# Point mutations in a minibinder against amidophosphoribosyltransferase

The target is amidophosphoribosyltransferase from Bacillota.

Target sequence: MGKRFIKILKIIINEVLYIIYPPENKCIVCGEEYIGLCPLCLTQIQRVRENSRIYSYAYYSGVIKEIILKFKYKKIFLAGNILADFLYELIKENKIEAEGILYVPCSKETLKQRGFNQCEIIAKILGEKLDIPVYNDLVKIKNTREQKVLSREERFKNIKDAFKLKHNNNIKDKNIILIDDVITTGATLFECEKILKENGAKEIKILTVAKSYI

Starting binder sequence: MSLEEFKRRIALGFEIFRMLVQAYKDIARAADPGDDDMQEALASLRSDLEMLGEILENAAAEWEAQRREAEQQ

Predicted structure:
């Protein structure tokens, strides 16, 4: 029953976010009196309707773009809940079943500048709604030793995001959801998918909040 | 929200964070290392606490930056 106390502590963590950044009684998009996203703005979201290798909730424009751009300190939990609700709806619509969630990691530079990983927040809220664990096992690889021996031009050309899995204990033989907020080319998502598959994941479903038109 | 209210909320957040970290340490100390389910729950809690700590530190940095701008008048 110690897990019940841990669950309570996690609830308290979420409440601290509201203490620091309380939600306003204004729709996050249009500013009319409403806590969250008002029904009129919700109806303006352009949903993605075609099946694909990647399940995306909406096209990256209008209302959805504005919610993602407002995913900042002052609206961190409100935007996170709205976007997690969209992914929850997408999961139910497509009857996706999973035993765990991973998300695309951000760099330490992005975390320092922004103060949080957007995908991590969405994933953690979604995991609570689905009652399944969220793992931070995907990490970016730093290659600082090679940076010292490379020329200035070669360092810029050879500095690229590479990923690894810290261990495969959490994903082996499991159905996994992999989350990102916006997809353009999918290159990062497919690299992460490949790593999960090579490390023994049974099935991987890739979800994003938004998809570029191209 | 005023700079004074923002500071008060950040300070409260850090106070709660310290209590949560202590609760984590107490649970972790009492937990059976061989209880895989409990160890997974503790790792998940630790991850959430690390995220909260980063958010609090960045909120404090934002407050300090806003305070410095206000003092320059």
């Amino acid at each position: 029953m110690g897990k019940r106390f841990i669950k309570i502590l996690k609830i308290i963590i979420n409440e601290v976010l509201y203490i620091i950044y309380p939600p306003e009684n204004k729709c996050i998009v249009c500013g009319e009196e409403y806590i969250g996203l008002c029904p009129l703005c919700l109806t303006q979201i352009q949903r993605v309707r075609e099946n694909s290798r990647i399940y995306s909730y909406a096209y990256y424009s209008g209302v959805i773009k504005e919610i993602i751009l407002k995913f900042k300190y002052k609206k961190i939990f409100l935007a996170g809940n709205i976007l997690a609700d969209f992914l929850y709806e997408l999961i139910k619509e497509n009857k996706i079943e999973a035993e765990g969630i991973l998300y695309v990691p951000c760099s330490k530079e992005t975390l320092k500048q922004r103060g949080f990983n957007q995908c991590e927040i969405i994933a953690k809220i979604l995991g609570e709604k689905l009652d399944i664990p969220v793992y931070n096992d995907l990490v970016k690889i730093k290659n600082t030793r090679e940076q010292k021996v490379l020329s200035r031009e070669e360092r810029f050309k050879n500095i690229k995001d590479a990923f690894k899995l810290k261990h495969n204990n959490n994903i082996k033989d499991k159905n996994i959801i992999l989350i990102d907020d916006v997809i353009t080319t999918g290159a990062t998502l497919f690299e992460c998918e490949k790593i999960l598959k090579e490390n023994g994941a049974k099935e991987i479903k890739i979800l994003t909040v938004a998809k570029s038109y191209i | 929200m005023s700079l004074e209210e923002f500071k008060r909320r950040i300070a409260l957040g850090f106070e709660i964070f310290r209590m949560l970290v202590q609760a984590y340490k107490d649970i972790a100390r009492a937990a059976d290392p061989g209880d895989d389910d409990m160890q997974e729950a503790l790792a998940s809690l630790r991850s959430d606490l690390e995220m909260l700590g980063e958010i609090l530190e960045n909120a404090a940095a934002e407050w300090e930056a806003q305070r410095r701008e206000a003092e320059q008048q």

All structures and effects described here are computed predictions, and binding has not been measured.

## A23L

The A23L candidate, mutated in binder helix 1, ranks about level with the starting design, which remains the running best. Leucine rests against target L9, as alanine does. The larger side chain finds no new partner, while binder L12 loses contact with target I19 and binder L20 with target I13.

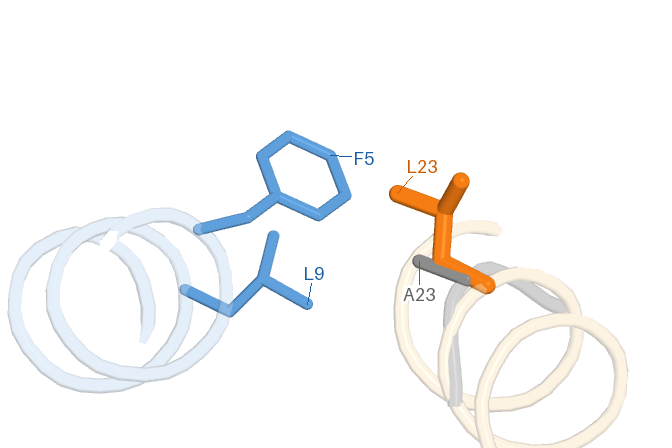
Binder mutation A23L, with the old side chain in gray, the new one in orange, and target F5 and L9 in blue. In every panel, a dashed line is a polar contact in that particular model; the text goes by what most predictions agree on, which may be fewer bonds.

## L45K

L45K, in helix 2, is predicted to weaken binding greatly and is not kept. The original leucine lies against target I6 and L9, whereas the lysine candidate cannot be placed on the target with confidence. A likely cause is the cost of burying a charge against these nonpolar side chains.

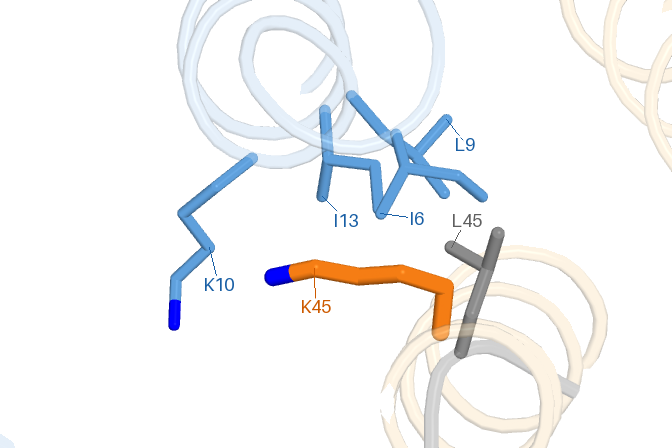
Binder mutation L45K beside target I6, L9, K10 and I13.

## L12S

With L12S in helix 1, the score is essentially unchanged and the running best stands. Leucine contacts target I19, but the small, polar serine has no consistent partner. This hydrophobic contact appears dispensable, perhaps because binder R9 also covers target I19.

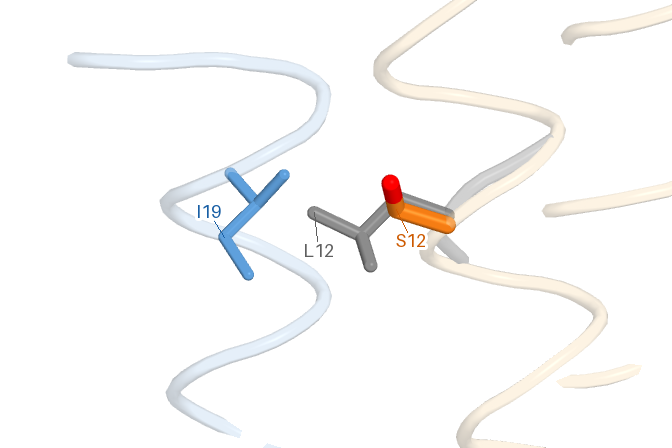
Binder mutation L12S near target I19.

## A41L

The helix 2 mutation A41L leaves the ranking much as it was and is not carried forward. Leucine retains alanine's contact with target I6 and extends to target K3, which also gains a salt bridge with binder D35. There seems to be room for a larger residue, but little reward for filling it.

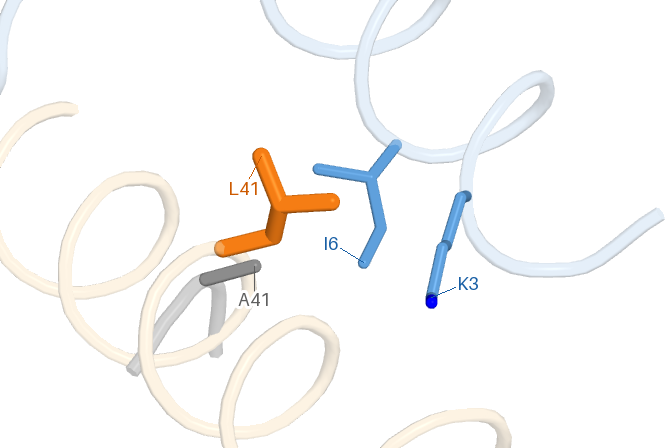
Binder mutation A41L with target K3 and I6.

## N58Q

N58Q, farther along helix 2, has no appreciable effect on predicted binding, so asparagine stays. Both amides hydrogen-bond to target Y73 and lie against it, although the longer glutamine gives up the contact with target G115. Their shared chemistry plausibly accounts for the similar result.

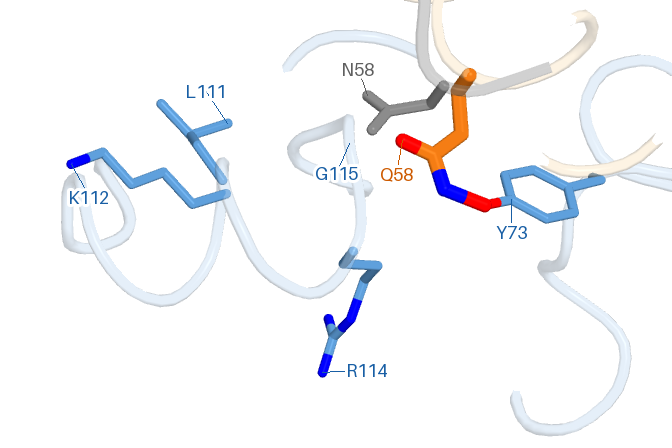
Binder mutation N58Q among target Y73, L111, K112, R114 and G115.

## L42Y

The L42Y candidate is comparable to the running best by the score and does not replace it. Tyrosine takes over leucine's contact with target I6 from helix 2, while binder I27 and A41 lose theirs with the same residue. The aromatic ring may compensate for the packing lost by its neighbors.

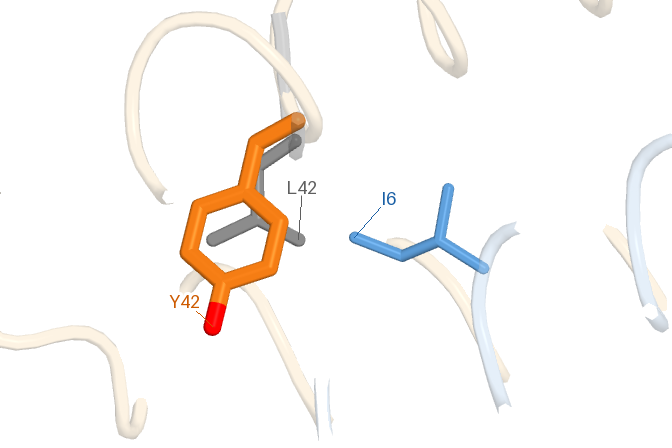
Binder mutation L42Y next to target I6.

## N58L

Under N58L the modelled interface neither improves nor deteriorates, and the mutation is set aside. Leucine cannot form asparagine's hydrogen bond to target Y73 and sits against target G115 and F116. Binder E40 gains packing with target Y135, as does binder A59 with target Y21. The new packing may offset the missing bond.

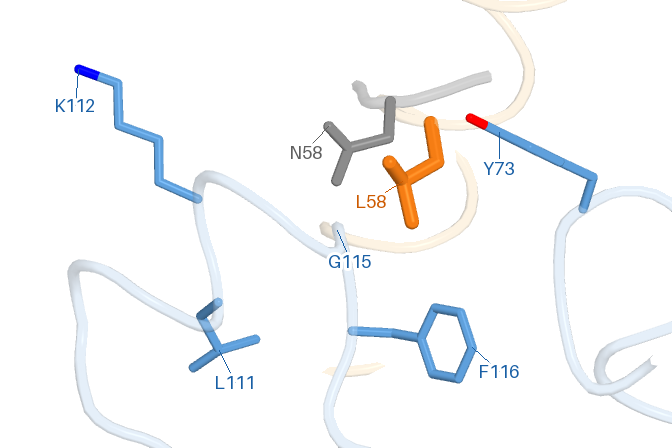
Binder mutation N58L with target Y73, G115, F116 and nearby residues.

## M51N

M51N, in the middle of helix 2, ranks lower than the running best and is discarded. Methionine spans target E120, I121 and K124, while asparagine only grazes E120 and K124 and misses I121. A long, nonpolar side chain probably suits this site because it can reach the isoleucine and lie along the carbon segments of the charged residues.

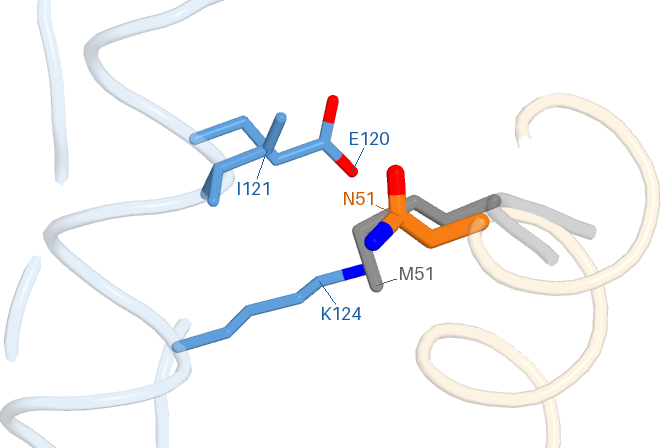
Binder mutation M51N facing target E120, I121 and K124.

## S47P

The S47P candidate is inferior by the score, so serine is retained in helix 2. Serine hydrogen-bonds to target K124 through both its side chain and its backbone, whereas proline makes no stable target contact. Although binder L45 gains target K10, binder E40, M51 and N58 lose contacts with target Y135, K124 and G115, respectively. Such scattered losses suggest that proline, which lacks a backbone NH, also distorts the helix.

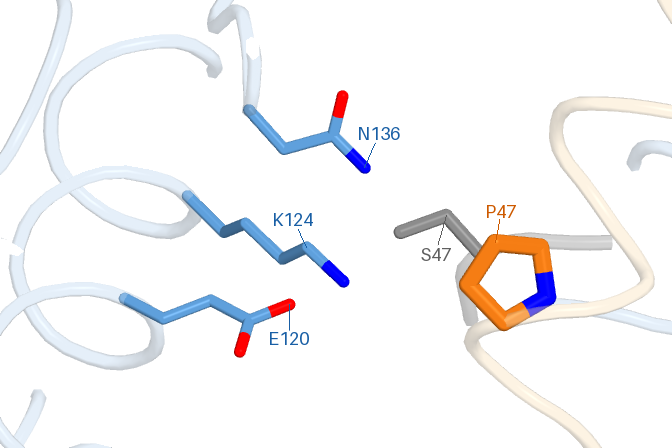
Binder mutation S47P near target E120, K124 and N136.

## A41K

Predicted binding holds steady with A41K, and the starting design is still the running best. Like leucine at this position, lysine touches target K3 as well as I6. Target K3 also gains a salt bridge with binder D35 and a contact with binder D37, while binder S47 loses its backbone hydrogen bond to target K124. Tolerance of both leucine and lysine suggests a partly exposed position.

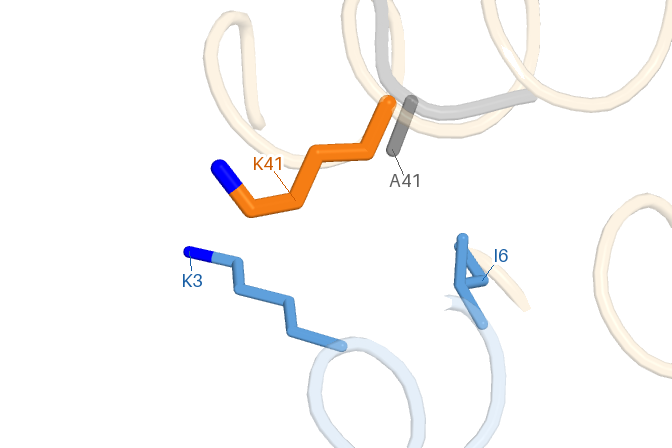
Binder mutation A41K alongside target K3 and I6.

## S47Y

The modelled interface deteriorates with S47Y, which is not adopted. Tyrosine lies against target E120 and K124 and hydrogen-bonds to E120, but serine's bonds to K124 disappear. Since proline also removes them and also ranks lower, a small polar residue able to bond with this lysine appears preferable to added bulk.

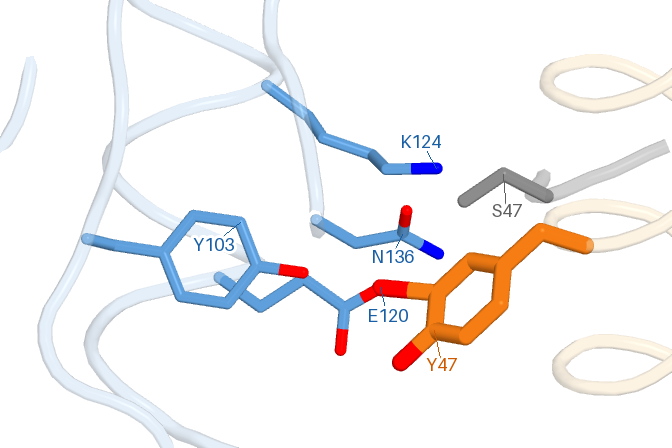
Binder mutation S47Y with target Y103, E120, K124 and N136.

## G13I

G13I, in helix 1, is predicted to weaken binding and is dropped. Glycine only brushes target V16, whereas isoleucine reaches target I19 and I20. In exchange, binder M1, L12 and I16 lose their respective contacts with target P22, I19 and V16. Glycine may permit a close approach of the helix that a branched side chain obstructs.

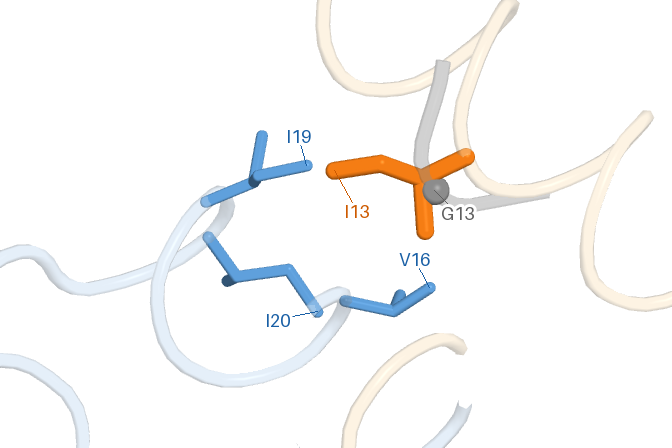
Binder mutation G13I opposite target V16, I19 and I20.

## L20R

The helix 1 mutation L20R ranks far below the running best and is rejected. Leucine fits among target L9, I12 and I13. Arginine keeps L9 and I12 and hydrogen-bonds to the L9 backbone, but target I13 loses contact with this position and with binder L49 and L52. A charged group probably disrupts the hydrophobic cluster shared by the binder helices, and a new salt bridge from binder E40 to target K174 does not make up for it.

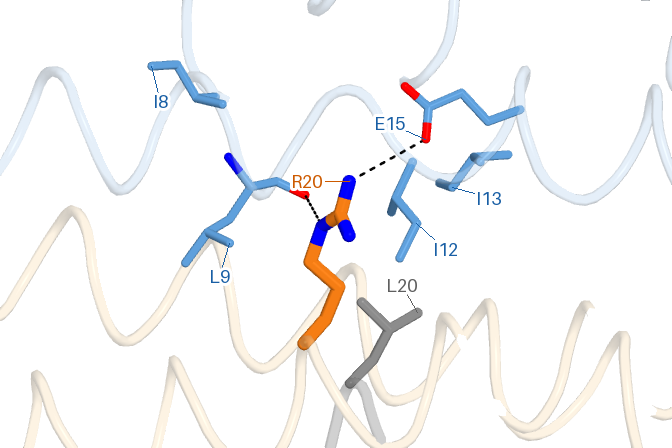
Binder mutation L20R among target I8, L9, I12, I13 and E15.

## F6W

F6W, near the start of helix 1, is superior by the score and becomes the running best. Tryptophan preserves phenylalanine's packing with target Y21 and adds a hydrogen bond to the backbone of target I20. The indole NH supplies a donor that phenylalanine lacks, which is the likely source of the gain.

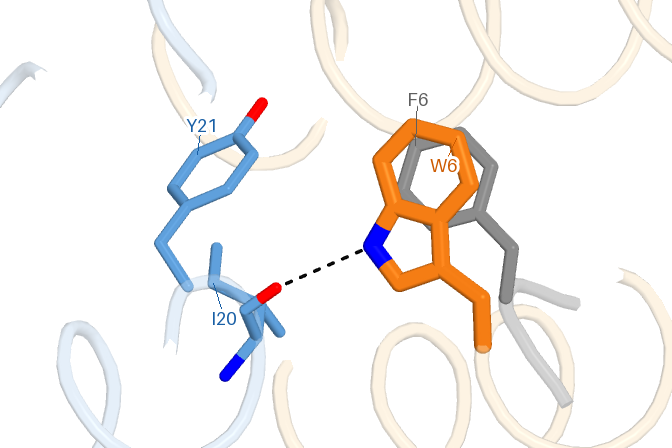
Binder mutation F6W beside target I20 and Y21.

## A61E

Adding A61E to the F6W design improves the modelled interface greatly, and the double mutant becomes the running best. Neither alanine nor glutamate makes a persistent target contact from this position late in helix 2. Elsewhere, binder I55 gains packing with target F77 and F116, and binder E40 with target P133. Glutamate might favor a better seating of the helix or attract the lysine-rich target from a distance, but its own contacts do not explain the result.

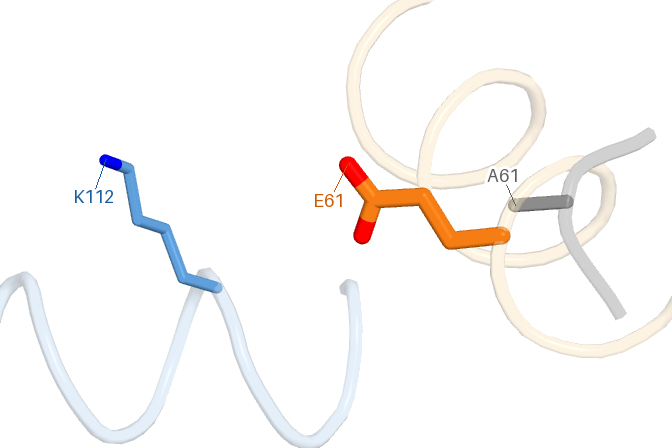
Binder mutation A61E with target K112.

## L42G

Introduced into the double mutant, L42G is far inferior by the score and is not retained. Glycine keeps only a trace of leucine's contact with target I6. Binder M51 loses target I121 and binder I55 loses target F77 and F116, although binder E40 gains packing with target Y135 and binder L52 with target L17. Given the earlier tolerance of tyrosine, the position seems to need a substantial side chain, and glycine's flexibility may also loosen helix 2.

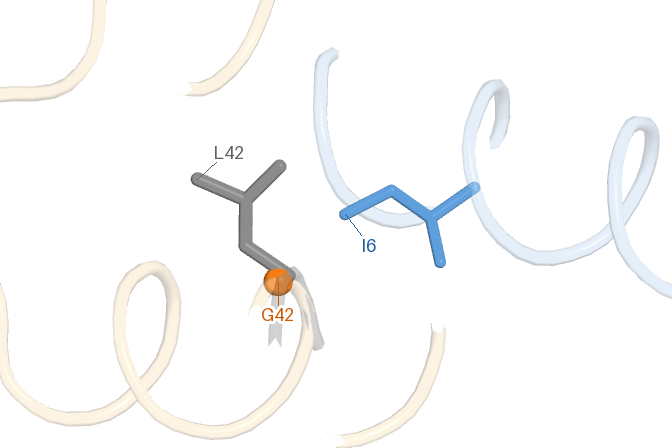
Binder mutation L42G near target I6.

## D37W

A large drop in rank follows D37W, early in helix 2, and the running best is unchanged. Aspartate and tryptophan both make only marginal contact with target K3, and the distant hydrogen bond from binder E62 to target Y21 is lost. These contacts leave the size of the effect unexplained. Aspartate may stabilize the start of the helix or complement the nearby positive charge.

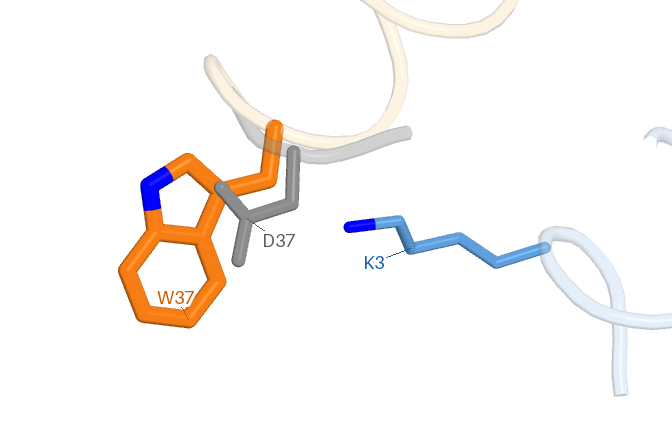
Binder mutation D37W next to target K3.

## W6R

The W6R candidate ranks on a par with the running best, which keeps its tryptophan. Arginine likewise lies against target Y21 and hydrogen-bonds to the backbone of target I20, and it adds a hydrogen bond to Y21. Taken with F6W, this suggests that packing combined with a hydrogen-bond donor matters more here than an aromatic ring.

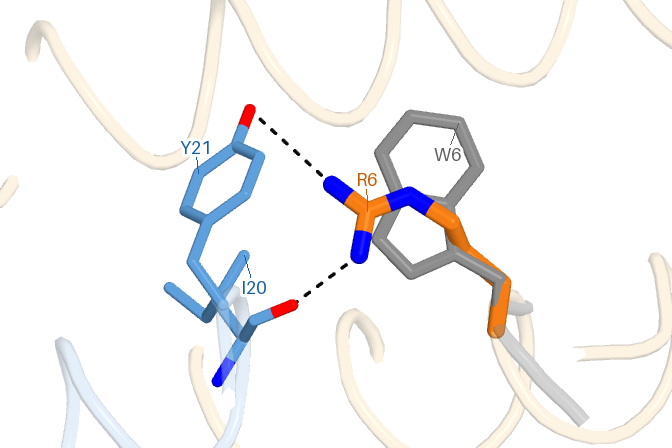
Binder mutation W6R with target I20 and Y21.

## The design with F6W and A61E

The best design overall carries F6W and A61E and ranks far higher than the start, with a confidently predicted interface.

Final binder sequence: MSLEEWKRRIALGFEIFRMLVQAYKDIARAADPGDDDMQEALASLRSDLEMLGEILENAAEEWEAQRREAEQQ

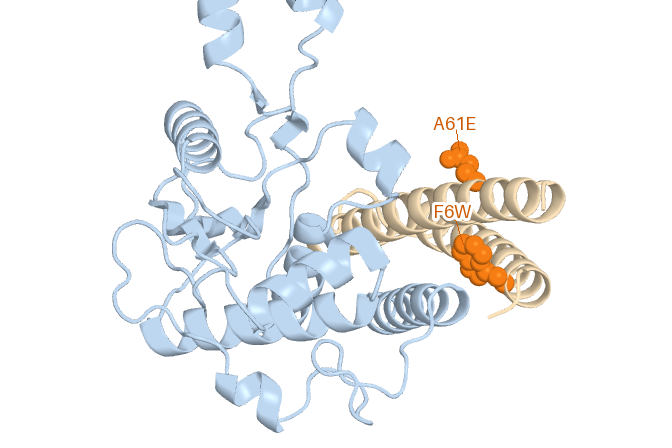
The final complex, with the target in pale blue, the binder in pale orange, and the side chains introduced by F6W and A61E as orange spheres.

## What this target wants from a binder

The predictions favor hydrophobic coverage of the target helix that presents I6, L9, I12, I13 and V16. Binder L20 and L45 are central to it and should stay nonpolar, while position 42 appears to need bulk, as leucine or tyrosine. Farther along helix 2, a long nonpolar residue at 51 reaches target I121, and binder I55 meets target L17, F77 and F116.

Around this core, the predictions favor well-placed polar groups: a large side chain at binder position 6 that lies against target Y21 and donates a hydrogen bond to the target I20 backbone, and serine at binder position 47 for target K124. Binder D48 forms salt bridges with target K10 and K124, though no mutation tests them. Acidic residues are preferred over the alternatives tried at binder positions 37 and 61, despite little direct contact.

Binder positions 12, 23, 41 and 58 accept the tested substitutions without benefit. The changes to avoid, as modelled, are positive charge at 20 or 45, glycine at 42, proline or tyrosine at 47, a short polar residue at 51, and bulky replacements for binder G13 or D37.